A glycine ends the chain of our target, the molybdopterin synthase sulfur carrier subunit from Triparma. It tips a short tail that forms the binding site together with nearby strands and loops. The binder is a nanobody, numbered sequentially along its chain.

Target: MSLKIITFGPCVTAGLPQSITLPYTSSLKSVLSALLKTYPNIKELPKIEDGKVKGEWCIAINSSYVYDDVEIMETDEIAVIPPISGG

Starting nanobody: QVQLVESGGGLVQAGGSLRLSCAASGSISLILYMGWYRQAPGKERELVAAINGPGLTKYADSVKGRFTISRDNAKNTVYLQMNSLKPEDTAVYYCNFIDLTIRGGTIRSYDYWGKGTPVTVSS

At the outset, the binder's CDR1 lies against target Y65, I81 and I84, its CDR2 reaches target C58 and the tail's G86, and its CDR3 covers target I6 and F8. Each step mutates the current lead, the best design so far. All structures and binding effects here are computed, not measured in a laboratory.

## Step 1: G53M+S109P

Assuming the binder acquires G53M+S109P, the complex is predicted to be about as stable as before. In CDR2, methionine rests against target Y65, which glycine only grazed, while proline in CDR3 gives up a faint contact with target F8. The starting design remains the current lead.

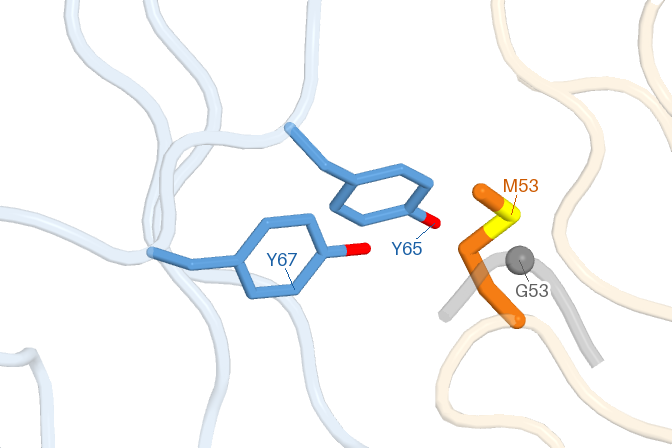
G53M near target Y65 and Y67, with the old side chain gray, the new one orange and target residues blue. The close-ups each come from a single predicted structure, whose polar contacts are dashed; only those that persist from model to model count as bonds in the text.

## Step 2: S29F+S109L

The S29F+S109L variant, set against the current lead, is a weaker binder in prediction. The original serines only brush target S63 and F8. With larger hydrophobic replacements, the binder cannot be placed reliably, so contacts offer no explanation. Neither mutation is kept.

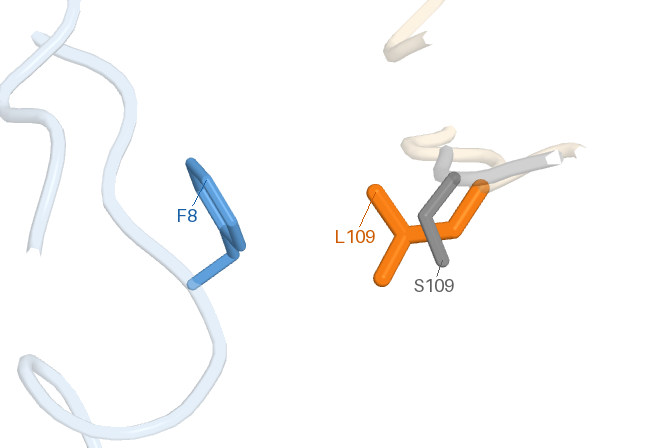
S109L near target F8.

## Step 3: L30I+L32I

Here's what L30I+L32I does to this binder: it sharply lowers predicted affinity. In CDR1, L30 lies against target S64, Y65 and I81, and L32 against target I84. Isoleucine is similarly hydrophobic but branches nearer the backbone, which may spoil the fit. The variant's position is uncertain, and both leucines stay.

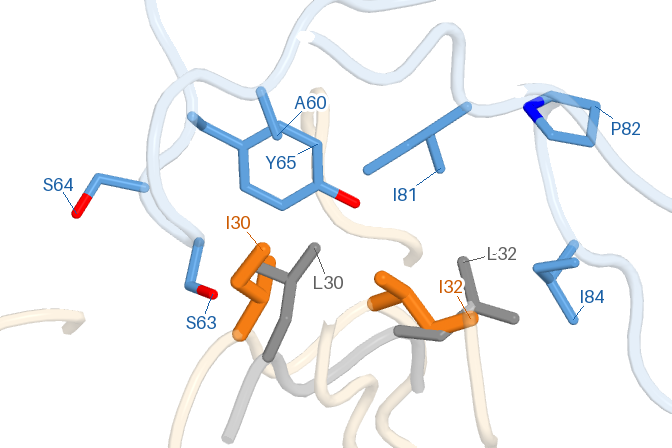
L30I+L32I near target S64, Y65, I81 and I84.

## Step 4: L32M+A50H

For the L32M+A50H variant, the computed strength of binding roughly persists. Flexible methionine trades target I84 for F8 and P82. Histidine in CDR2 finds no lasting partner where alanine skimmed target G86, and binder K58 loses its hydrogen bond to the G86 backbone. The current lead stands.

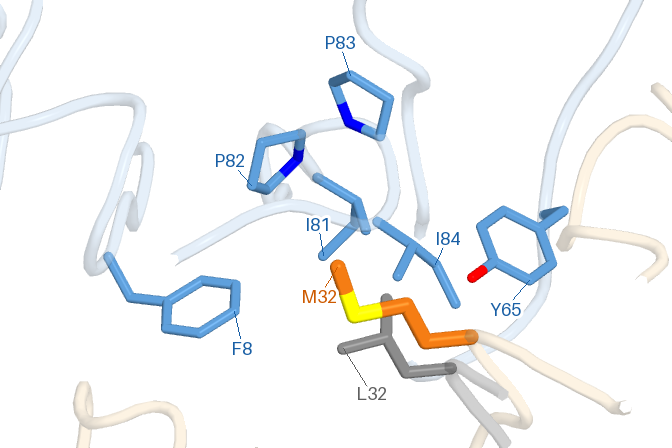
L32M near target F8, P82 and I84.

## Step 5: P54F+I102K

With P54F+I102K, the complex is expected to be about as stable as before. Phenylalanine extends proline's contact with target C58 to Y65, V66 and Y67, and CDR3's new lysine forms a salt bridge with target E77. However, the binder shifts, with L100 leaving target I81 and I107 leaving target F8. Gains and losses may cancel, and the pair is dropped.

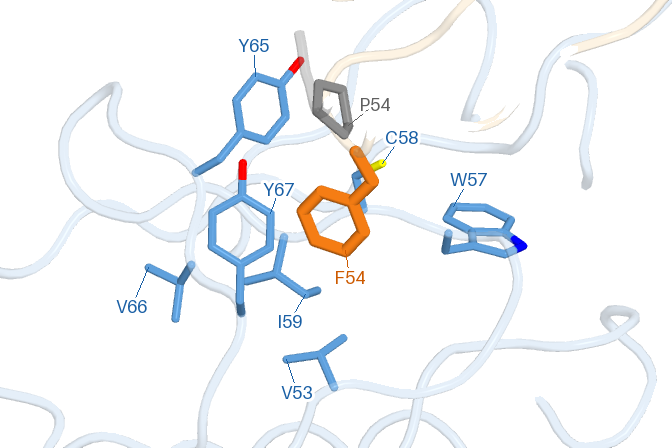
P54F near target C58, Y65, V66 and Y67.

## Step 6: L32I+P54L

Set against the current lead, L32I+P54L is predicted to be a weaker binder. It alters the residues touching target I84 and C58, and no dependable arrangement emerges. L32I has now featured in two setbacks, which casts suspicion on it without isolating it. The current lead is unchanged.

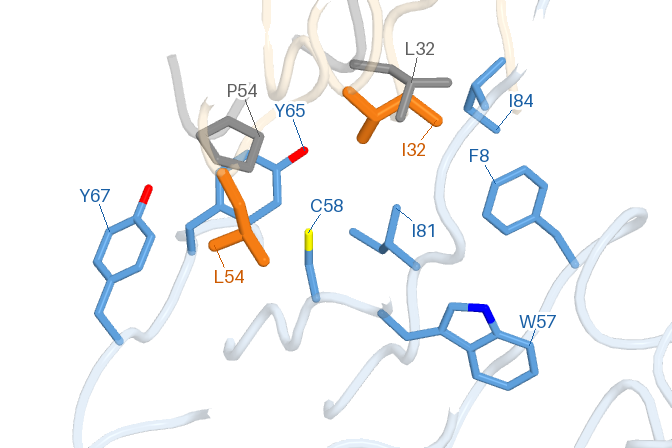
L32I+P54L near target C58, Y65 and I84.

## Step 7: I107L+S109P

Here's what I107L+S109P does: it leaves modelled affinity about unchanged. Leucine keeps isoleucine's hold on target I6 and F8 and adds T7, while proline settles against F8. Binder K58 loses its bond to target G86. This hydrophobic patch seems to accept either isomer, and we keep the current lead.

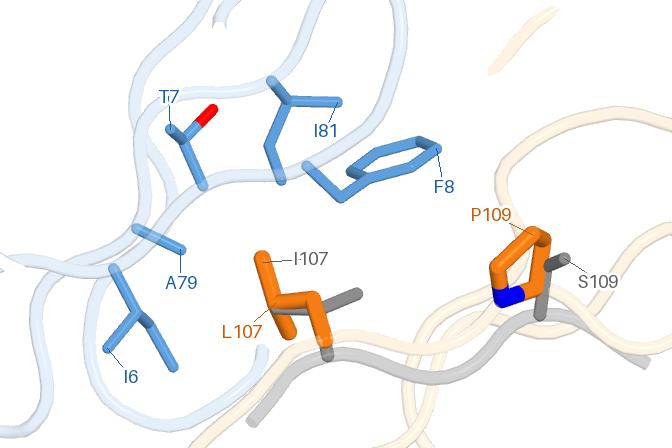
I107L+S109P near target I6, T7 and F8.

## Step 8: I31D+L32M

For I31D+L32M, predicted binding strength holds roughly steady. Binder residue 31 bonds to target Y65 through its backbone, which probably explains why even a charged replacement is tolerated. Methionine again moves from target I84 to F8, and the bond from binder K58 to target G86 disappears. Neither mutation carries forward.

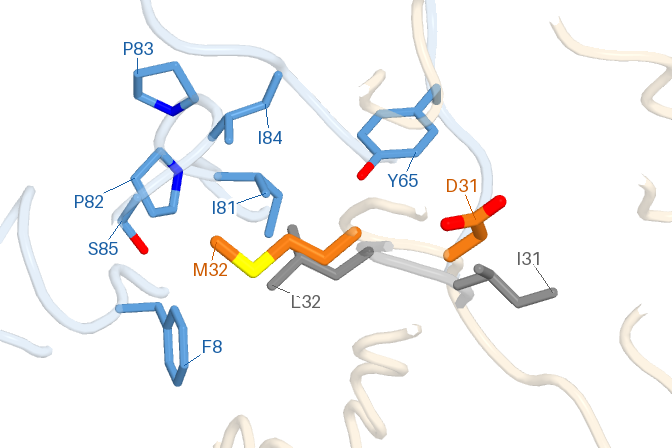
I31D+L32M near target F8, Y65 and I84.

## Step 9: S29N+S109T

Assuming the binder acquires S29N+S109T, the modelled complex is more stable. Asparagine's longer polar side chain hydrogen-bonds to target S63, which serine hardly reached, while threonine has no steady partner. Binder L32 gains target F8, and framework Y37 bonds to the backbone of target G87. These gains apparently outweigh the loss of binder K58's bond to G86 and L100's contact with I81. This variant becomes the current lead.

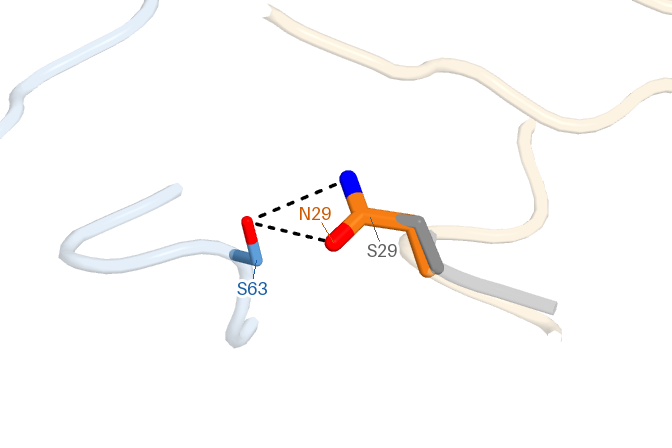
S29N near target S63.

## Step 10: N29F+I107V

The N29F+I107V variant, compared with the new lead, is a much weaker binder in prediction. Phenylalanine cannot reproduce asparagine's hydrogen bond to target S63 and hardly meets that residue. The shorter valine still reaches target I6 and F8, but binder N96 loses a bond to the G87 backbone. Either mutation could be responsible, and both are discarded.

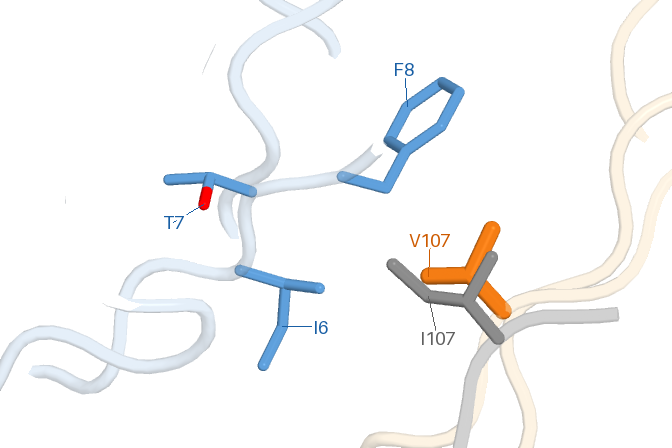
I107V near target I6, T7 and F8.

## Step 11: L32N+N52D

Here's what L32N+N52D does: it greatly lowers predicted affinity. L32 sits among target F8, I81 and I84, and CDR2's N52 lies against target P83. The pair removes a hydrophobic side chain and introduces a charge beside proline, but without a trustworthy structure we cannot separate these effects. The current lead stays.

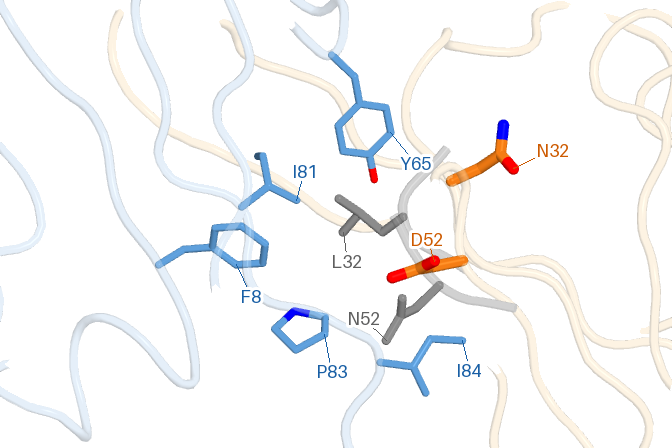
L32N+N52D near target F8, I81, P83 and I84.

## Step 12: L32N+G53I

For L32N+G53I, the computed strength of binding grows substantially. Asparagine leaves target F8 and I81 to hydrogen-bond with the backbone of P82 and I84, lying along P83 and I84. Where glycine had no side chain, isoleucine fits against target C58, Y65 and P83. Binder L100 regains target I81, although N29 loses its bond to target S63.

L32N also appears in step 11, so its value evidently depends on its neighbours. The tail's exposed backbone plausibly suits an amide, with isoleucine supplying hydrophobic contact alongside. This variant becomes the current lead.

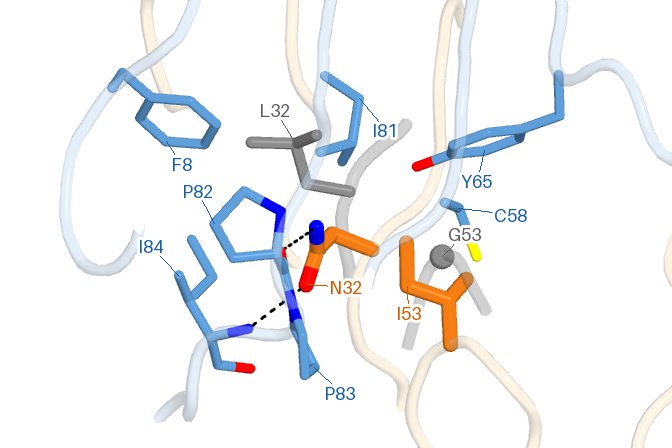
L32N+G53I near target C58, Y65, P82, P83 and I84.

## Step 13: L100W+I107H

With L100W+I107H, the complex is predicted to be far less stable. In the current lead, these CDR3 residues cover target I6, F8 and I81. Bulky tryptophan and polar histidine may suit that patch poorly, though the variant's placement is too uncertain to tell. Both are dropped.

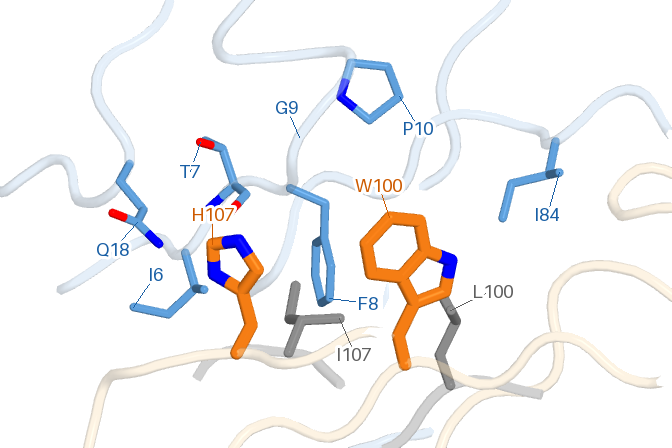
L100W+I107H near target I6, T7 and F8.

## Step 14: N32S+I102D

The N32S+I102D variant is expected to bind much more weakly than the current lead. Serine may be too short for asparagine's bonds to target P82 and I84, and aspartate puts a negative charge where isoleucine touches acidic target E77. No reliable structure confirms either inference, and the current lead stands.

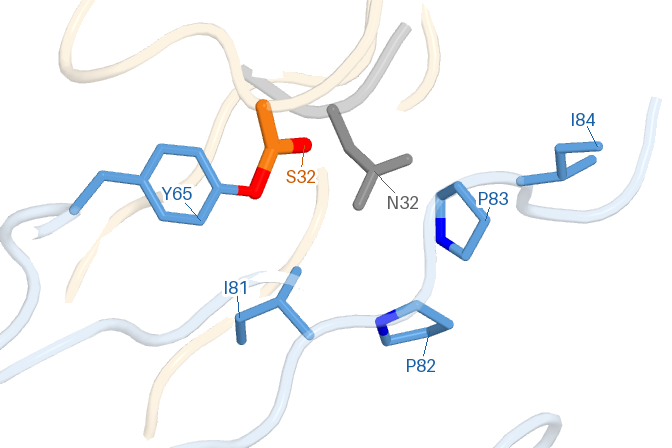
N32S near target P82, P83 and I84.

## Step 15: L30N+Y33S

Here's what L30N+Y33S does: it cuts modelled affinity sharply. Asparagine bonds to the backbone of target S63 and still touches Y65, but loses leucine's contact with S64. Serine bonds to the backbone of target I84, giving up tyrosine's coverage of S85 and G86. Binder Y37 also releases target G87, and I53 leaves target P83. New hydrogen bonds apparently cannot repay these losses, so neither mutation is kept.

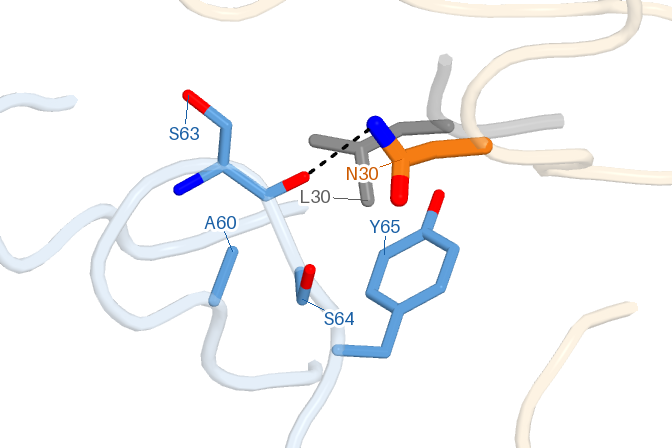
L30N near target S63, S64 and Y65.

## Step 16: I53V+L100Y

For I53V+L100Y, predicted binding strength shrinks greatly. Valine, one carbon shorter, keeps target Y65 but loses C58 and P83. Tyrosine retains target F8 and I81 and adds I84, yet binder Y37 loses its bonds to the backbone of target G86 and G87. A disturbed grip on the tail may explain the decline. The current lead remains.

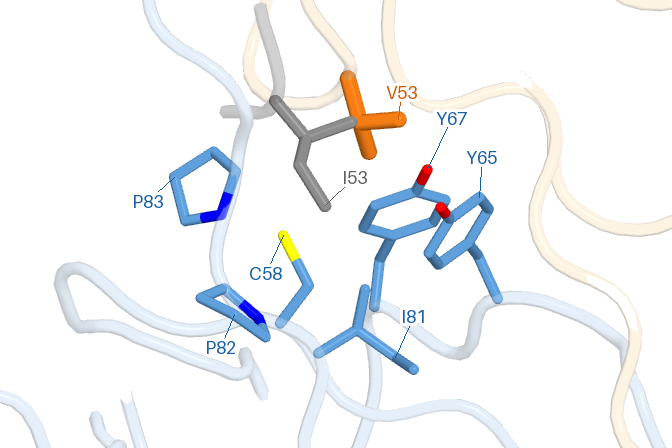
I53V near target C58, Y65 and P83.

## Step 17: I53G+L100G

Assuming the binder acquires I53G+L100G, the computed complex is far less stable. The glycines remove side chains that meet target C58, Y65 and P83 on one side and F8 and I81 on the other. Lost hydrophobic contact is a likely cause, although the variant cannot be positioned with confidence. It is set aside.

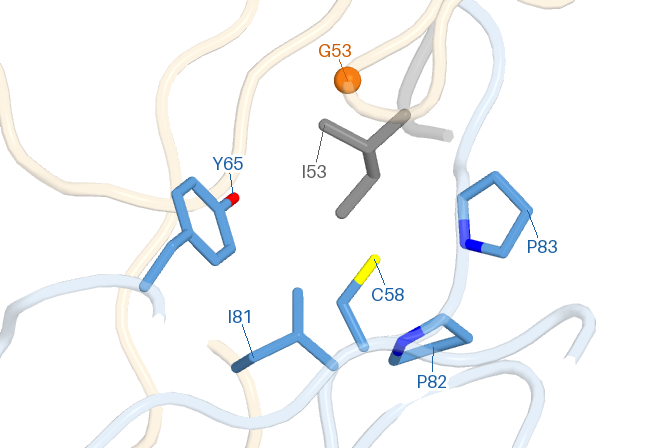
I53G near target C58, Y65 and P83, with the variant laid onto the earlier design's pose.

## Step 18: Y33L+I107V

Set against the current lead, Y33L+I107V is a weaker binder in prediction. Leucine only skims the stretch of tail that tyrosine covers, and valine keeps target F8 but loses I6. Binder Y37 and N96 lose their bonds to target G87, and I53 leaves target P83. Both replacements may be too small, and neither is kept.

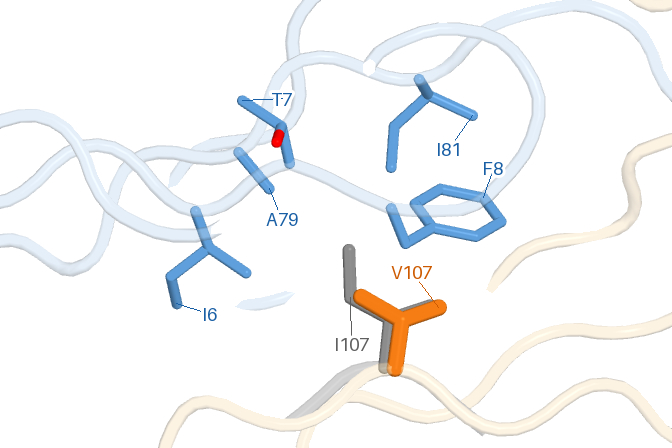
I107V near target I6, T7 and F8.

## What this target wants

The best design comes from step 12 and carries S29N+L32N+G53I+S109T. It has a confidently modelled interface and is predicted to bind far better than the start.

Final nanobody: QVQLVESGGGLVQAGGSLRLSCAASGSINLINYMGWYRQAPGKERELVAAINIPGLTKYADSVKGRFTISRDNAKNTVYLQMNSLKPEDTAVYYCNFIDLTIRGGTIRTYDYWGKGTPVTVSS

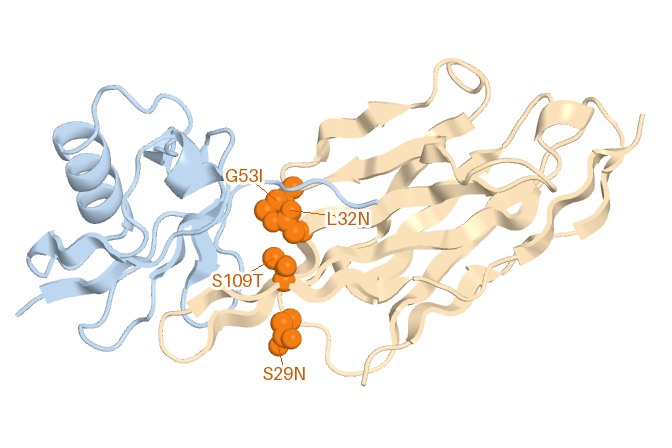
The whole final complex, with the target pale blue, the binder pale orange and side chains that differ from the start as orange spheres.

The predictions favor polar partners for the backbone of the target's tail: binder N32 for P82 and I84, Y37 for G86 and G87, and N96 for G87. The broad ring of binder Y33 covers target S85 and G86.

Elsewhere they favor medium-sized aliphatic side chains: binder I53 against target C58, Y65 and P83, L30 against S63 through Y65, L100 against F8 and I81, and isoleucine or leucine at 107 against I6 and F8. Binder position 31 works through its backbone and appears tolerant, as does 109, which makes little contact.

Since mutations come in pairs, individual credit remains uncertain. Still, the predictions argue against shrinking binder positions 33, 53 or 107, or placing phenylalanine at 29, isoleucine at 32, large rings at 100, or acids at 52 and 102. Above all, they disfavor gaining a contact at the cost of the grip on the tail.